Mutating a minibinder against an archaeal thioredoxin-like fold domain-containing protein

Target sequence: MSTFLSDIIDLSRGEPKISSDLKEQVRSISFPVHIQVFITPQCPYCPPAVKLAHDFAMLNPNVTGDMVEVTEFPALSEKYNVMGVPKTVINETLELEGAYPVDVVLKKILELKP

Starting minibinder: DEYYREYELYNKIMKEARALILKVLEKMGGNIDVDKLAKEVKKLFKEFVKKYGDVEIIWAGFDSVLSAMALKYKDYEKFREVMKRLRELAIELQ

Predicted starting complex, target first:
Amino acid sequence: MSTFLSDIIDLSRGEPKISSDLKEQVRSISFPVHIQVFITPQCPYCPPAVKLAHDFAMLNPNVTGDMVEVTEFPALSEKYNVMGVPKTVINETLELEGAYPVDVVLKKILELKP
Amino acid sequence: DEYYREYELYNKIMKEARALILKVLEKMGGNIDVDKLAKEVKKLFKEFVKKYGDVEIIWAGFDSVLSAMALKYKDYEKFREVMKRLRELAIELQ
Repeated sequence: MSTFLSDIIDLSRGEPKISSDLKEQVRSISFPVHIQVFITPQCPYCPPAVKLAHDFAMLNPNVTGDMVEVTEFPALSEKYNVMGVPKTVINETLELEGAYPVDVVLKKILELKP
Repeated sequence: DEYYREYELYNKIMKEARALILKVLEKMGGNIDVDKLAKEVKKLFKEFVKKYGDVEIIWAGFDSVLSAMALKYKDYEKFREVMKRLRELAIELQ
């Protein structure tokens, strides 16, 4: 876990590539968004997915982001049939298995607008 | 663009590895033999290295799937041992 946390810290300190346009779209989200990112500590593609959820939550109070370590939360991981990480679950309905760029995830979130 | 292509490759490898590893596990009939599973997973790993070339991405995909399978099969010790043996192979092949 400490190596994983160090990777997230390093990514946060490295200037994230979120354009002003994408930041404005994140800020414009007008409905509650709950992002759950299922991870394992050794997965090298998991830190960027967690950082994405953290960045969205920092930009918009409607957004919350949770990091879910699959072995620490087996019932929750089983509920979403996690069979590979990272897996991002948004509002308990949208499921994205794998690693995806910010613009792809954001587009999917905006499609959830009630 | 470069991040997008790397993610696409990782996602493809992870999903292909999952499908093949599930077939190996299904063939075992629920009684997991660590030595046999490790042998079959190593064989698949070598085939992926031949096909995709990037040992690090392939290892990441296999490790991701095996970690999730450990949860699904509630047998962390056996899958942890398989992942350990696979890591040794990955280091050897780099």

Every structure here is computed, and every verdict on binding comes from a prediction of the interface rather than a measurement.

1. Y7A with S67T is computed to be unfavorable relative to the starting design, which remains the incumbent. On binder helix 1, Y7 lies across the target's Y45, A99, Y100 and P101, whereas alanine reaches only Y45. On helix 3, threonine gives up serine's hydrogen bond to target Q42. Either loss could be responsible.

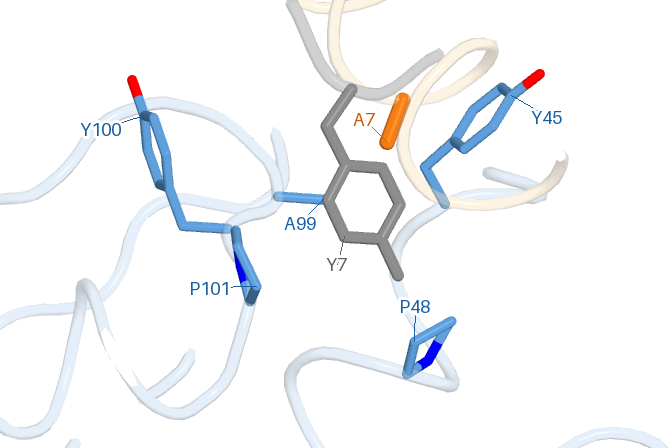
Y7A beside target Y45, P48, A99, Y100 and P101, with the old side chain gray, the new one orange and target residues blue. In every panel, a dashed line is a polar contact in that particular model; the text follows the consensus of the predictions, so the two can differ.

2. A60I is strongly disfavored by the calculation, which finds no reliable placement for the binder. The helix 3 alanine sits against target P44 and Y45, and a bulky, branched isoleucine probably cannot fit that close approach.

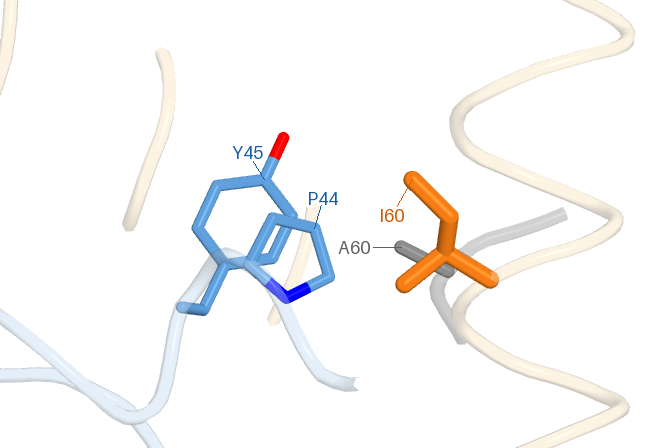
A60I with target P44 and Y45.

3. M14F leaves predicted binding essentially unchanged, so the incumbent stays. The helix 1 methionine rests on target G84 and E97; phenylalanine keeps both and adds G98. There seems to be room for a ring here, but little reward for it.

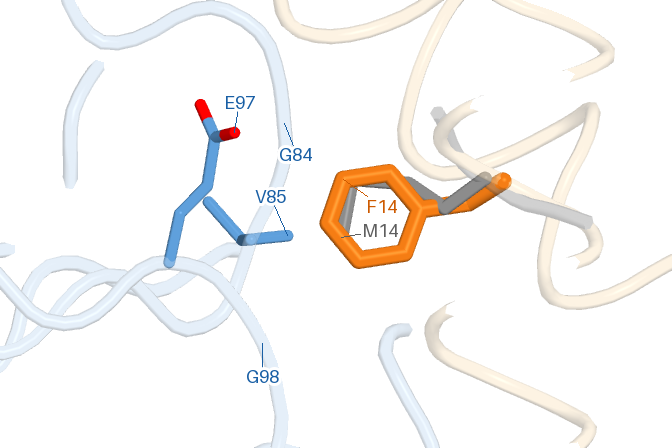
M14F with target G84, V85, E97 and G98.

4. The candidate with S67E and K72A, both on helix 3, is expected to be a weaker binder and is dropped. Glutamate leans on target T40 in place of serine's hydrogen bond to Q42, while alanine still touches target M83. Binder D63 and S64 also lose their hydrogen bonds, suggesting that the longer glutamate may unsettle this stretch, though K72A could contribute.

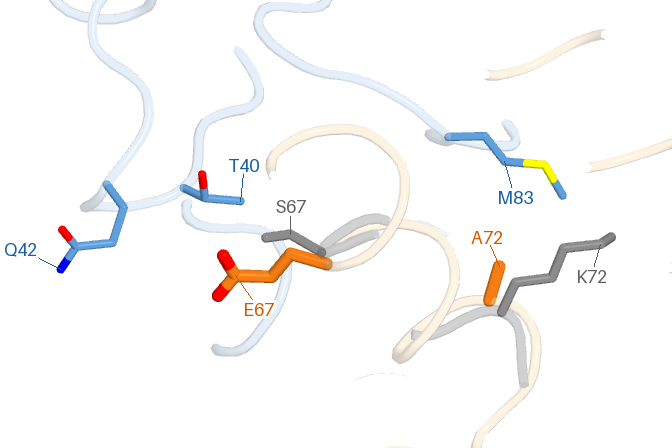
S67E and K72A with target T40, Q42 and M83.

5. L71N is computed to be favorable and becomes the incumbent. Leucine and asparagine both meet target P74 from helix 3, so the visible differences lie nearby: binder A68 gains target V82, binder K72 hydrogen-bonds to target N81, and binder M69 leaves target M83. The more polar residue may let this end of the helix settle better.

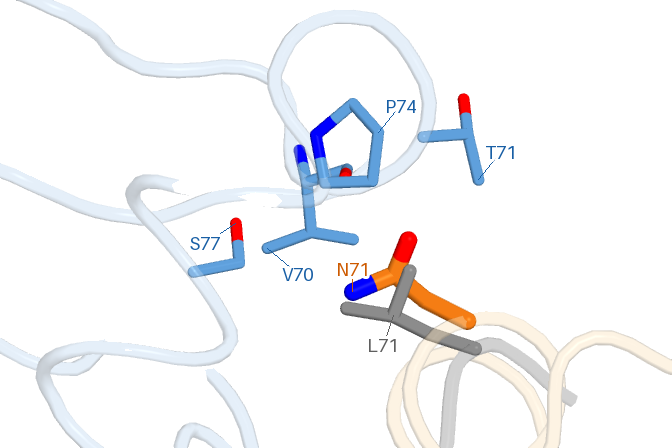
L71N with target V70, T71, P74 and S77.

6. With Y7R and R18N, the candidate is much less likely to bind, by the model, and has no dependable pose. In the incumbent, Y7 covers target Y45, P48 and the A99 to P101 loop, while R18, further along helix 1, lies on target M83 and forms a salt bridge with E97. Arginine is a poor substitute for a ring on a largely nonpolar patch, and asparagine is short and uncharged, so both mutations are suspect.

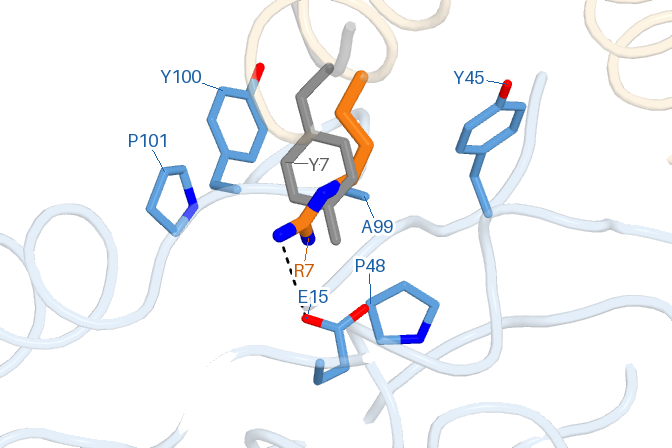
Y7R with target E15, Y45, P48, A99, Y100 and P101.

7. The calculation favors Y3E with D63Y, and this candidate takes over as incumbent. On helix 3, aspartate touches only target Q42, whereas tyrosine spreads over P41, Q42 and C43 and hydrogen-bonds to the P41 backbone. Binder S67 switches its hydrogen bond from target Q42 to T40, and S64 trades its bond to target V85 for packing. Meanwhile, position 3 leaves target G14, E15 and P16 and only grazes P101. The ring's broader coverage is a plausible source of the gain, but the mutations are not tested separately.

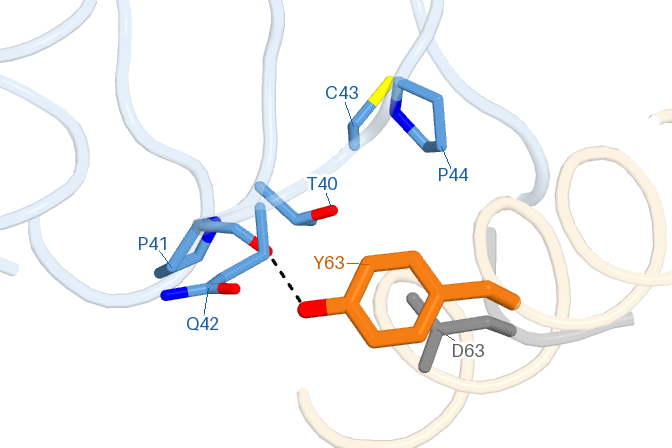
D63Y with target T40, P41, Q42, C43 and P44.

8. Y4K with R18Q is computed to be highly unfavorable, and no trustworthy complex emerges. Near the start of helix 1, Y4 packs against target P101 and hydrogen-bonds to D103. Lysine might pair with that aspartate but lacks the flat face that suits proline, and glutamine cannot replace R18's salt bridge to target E97. Their shares of the loss are unknown.

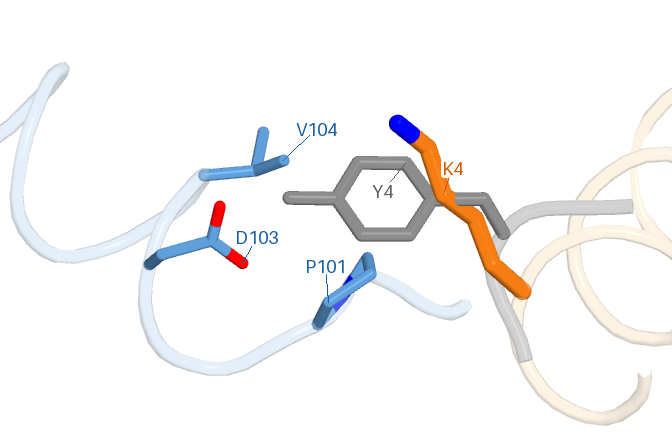
Y4K near target P101, D103 and V104, with the variant overlaid on the earlier design's pose.

9. I58V with I91E is expected to give a stronger binder, and both mutations are carried forward. Neither position 58 on helix 3 nor position 91 on helix 4 makes a persistent target contact, before or after. The contacts do not explain this result; an effect on the binder's own packing or surface is possible.

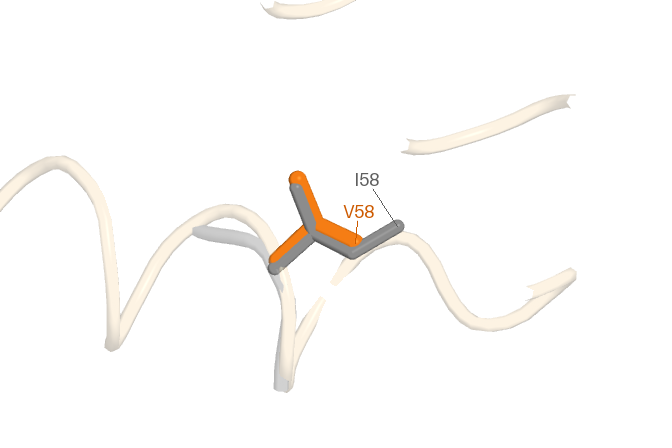
I58V, with no target residue close enough to be drawn.

10. The model makes the candidate with E3P and A68K far less likely to bind and cannot place it with confidence. E3 only brushes target P101, but A68 on helix 3 nestles against target V82, M83 and G84. A long, charged lysine probably crowds that site, although proline could also disturb the start of helix 1.

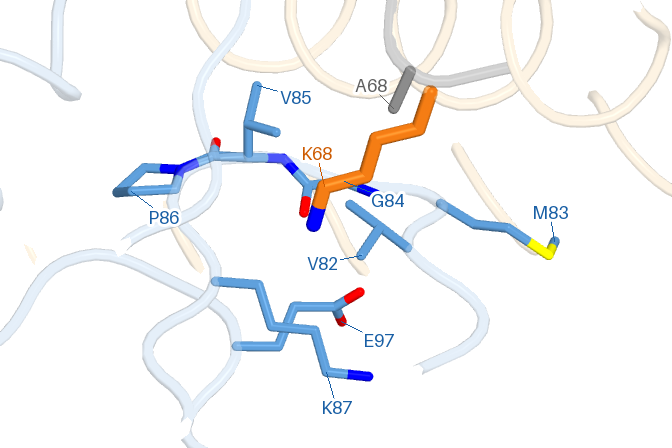
A68K near target V82 through K87 and E97, with the variant overlaid on the earlier design's pose.

11. M14V is disfavored by the calculation. Methionine lies against target G84 and E97, which the shorter valine hardly reaches. Since phenylalanine is tolerated, this position appears to need enough nonpolar length to span the gap from helix 1.

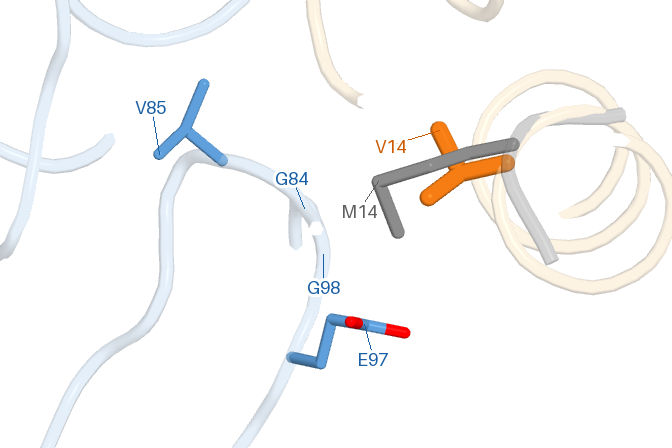
M14V with target G84, V85, E97 and G98.

12. E3V with M14K is expected to bind much more weakly. Valine loses a marginal contact with target P101, while lysine keeps target G84 and forms a salt bridge with E97. The new ion pair may not repay the cost of putting a charge where methionine packs, especially with binder R18 already serving E97. A contribution from E3V cannot be excluded.

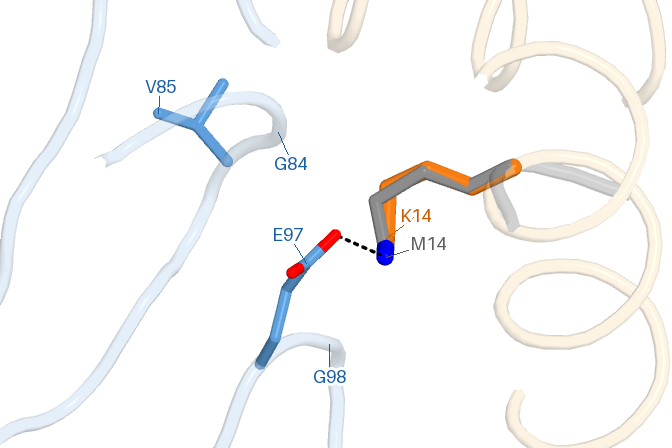
M14K with target G84, V85, E97 and G98.

13. A60Q is computed to be unfavorable. Glutamine retains target P44 and Y45 and adds a hydrogen bond to Y45. Elsewhere, binder K15 gains bonds to target E97 and Y100, while binder Y10 loses target A99. Extra hydrogen bonds do not guarantee improvement: as with isoleucine, size is the likely problem, perhaps eased here by glutamine's flexibility.

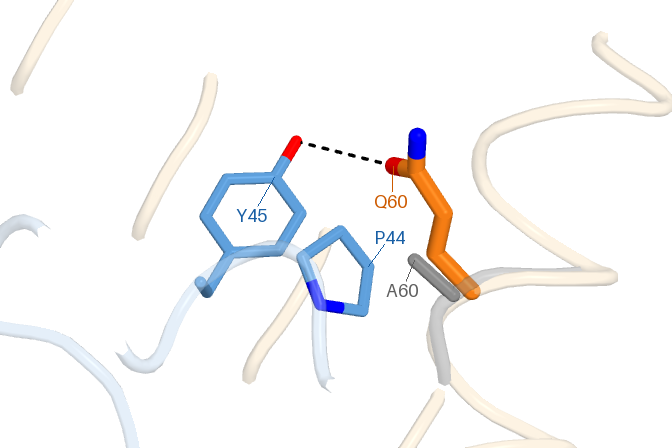
A60Q with target P44 and Y45.

14. Y7I with N11Y is heavily disfavored by the calculation, leaving the binding pose uncertain. The incumbent's Y7 spans target Y45 and A99 to P101, and one helical turn later N11 rests on target G98 and hydrogen-bonds to the A99 backbone. Isoleucine offers less surface than the ring, while tyrosine is probably too large for asparagine's close backbone contact. Either could upset helix 1.

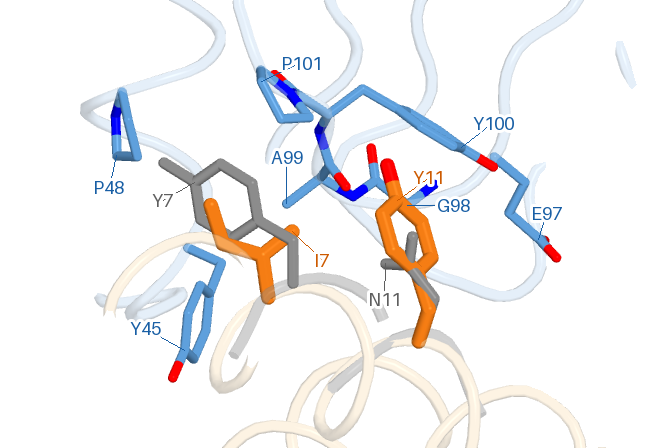
N11Y and Y7I near target Y45, P48 and E97 through P101, with the variant overlaid on the earlier design's pose.

15. The candidate carrying D1F and Y63H is less likely to bind, by the model. The binder's first residue has no lasting target contact in either form. Histidine at 63 keeps only target Q42, giving up P41, C43 and the backbone hydrogen bond. The smaller, more polar ring is the likelier cause, though it is not tested alone.

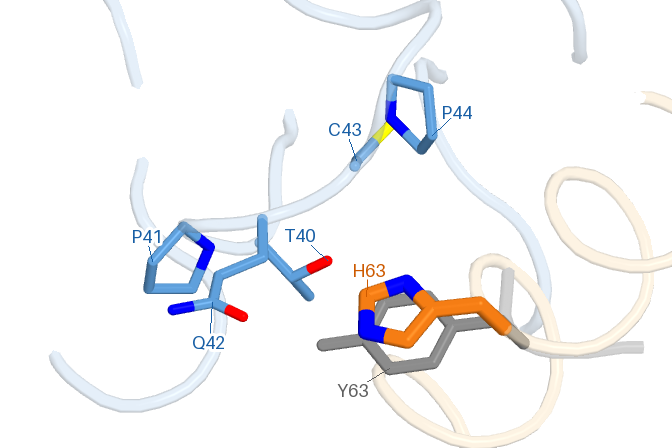
Y63H with target T40, P41, Q42, C43 and P44.

16. For I57L with S64F, the computed outcome is very unfavorable, with no well-defined complex. On helix 3 of the incumbent, I57 touches target Y45 and the small S64 sits against target V85. Leucine is a modest change of shape, so a clash from phenylalanine is the more natural explanation, though an unproven one.

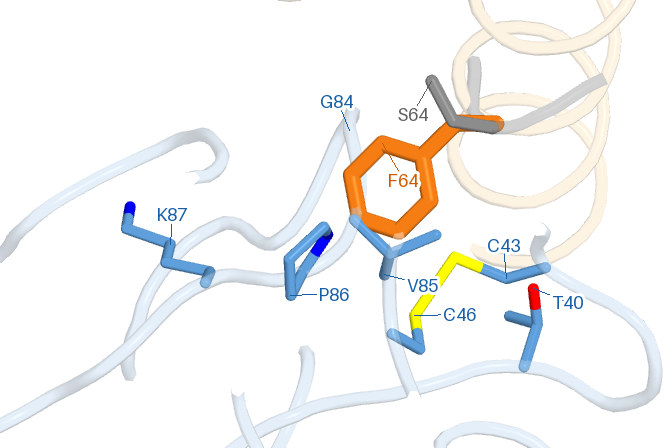
S64F near target T40, C43, C46 and G84 through K87, with the variant overlaid on the earlier design's pose.

17. A68M with K72Q is expected to be a far weaker binder. Methionine adds target V70 and V85 to alanine's contacts, and glutamine exchanges lysine's N81 hydrogen bond and M83 packing for a bond to the target's V82 backbone. However, binder S64 loses target V85 and binder N71 loses target P74. Methionine may wedge helix 3 away, although K72Q could share the blame.

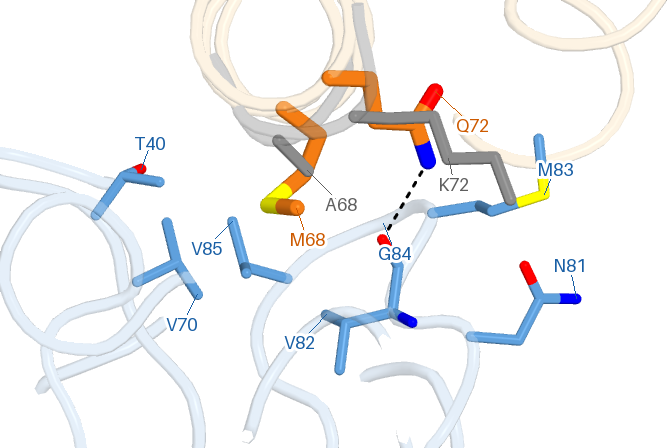
A68M and K72Q with target T40, V70 and N81 through V85.

18. Y63F is computed to be about neutral, and the incumbent keeps its tyrosine. Phenylalanine still packs against target Q42 and C43 but loses P41, including the backbone hydrogen bond. This suggests that the ring matters more than its hydroxyl.

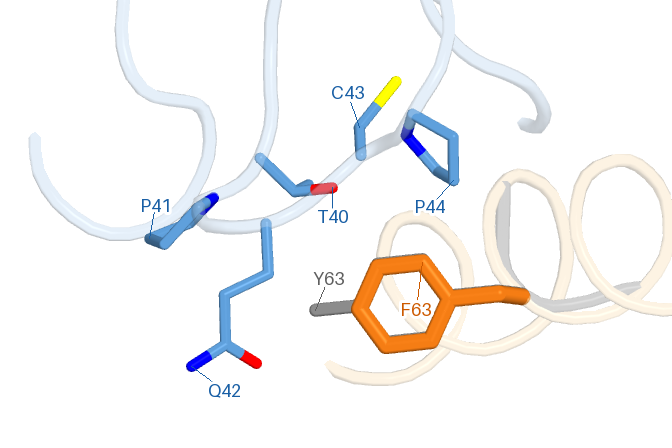
Y63F with target T40, P41, Q42, C43 and P44.

The best design overall is candidate 9, which carries Y3E, I58V, D63Y, L71N and I91E. It has a confidently modelled interface and is expected to be a much stronger binder than the starting design.

Final minibinder: DEEYREYELYNKIMKEARALILKVLEKMGGNIDVDKLAKEVKKLFKEFVKKYGDVEIVWAGFYSVLSAMANKYKDYEKFREVMKRLRELAEELQ

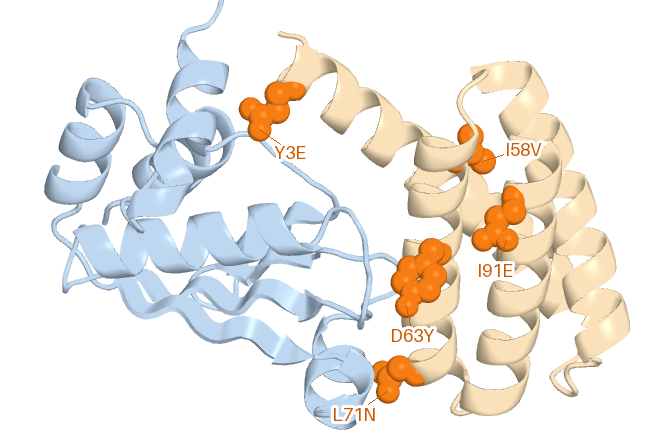
The final complex, with the target pale blue, the binder pale orange and side chains that differ from the start shown as orange spheres.

The predictions favor a binder that lays two helices across the target's loops. On helix 1, they favor keeping Y4 and Y7 around target P101, with Y7 extending to Y45, along with N11 at the target's A99 backbone and R18 paired with target E97. These positions are only mutated in pairs, so their individual importance is inferred. Position 14 suits a long nonpolar side chain, methionine or phenylalanine, over target G84; valine appears too short, and lysine is suspect.

On helix 3, the predictions favor tyrosine or phenylalanine at 63 against target Q42 and C43, asparagine over leucine at 71 beside target P74, and retaining K72 near target N81 and M83. Where this helix comes closest, they favor small side chains: alanine at 60 against target P44 and Y45 most clearly, and probably also S64, S67 and A68. The main things to avoid are added bulk at these tight positions and loss of the helix 1 rings, since even new hydrogen bonds or broader packing can accompany weaker predicted binding.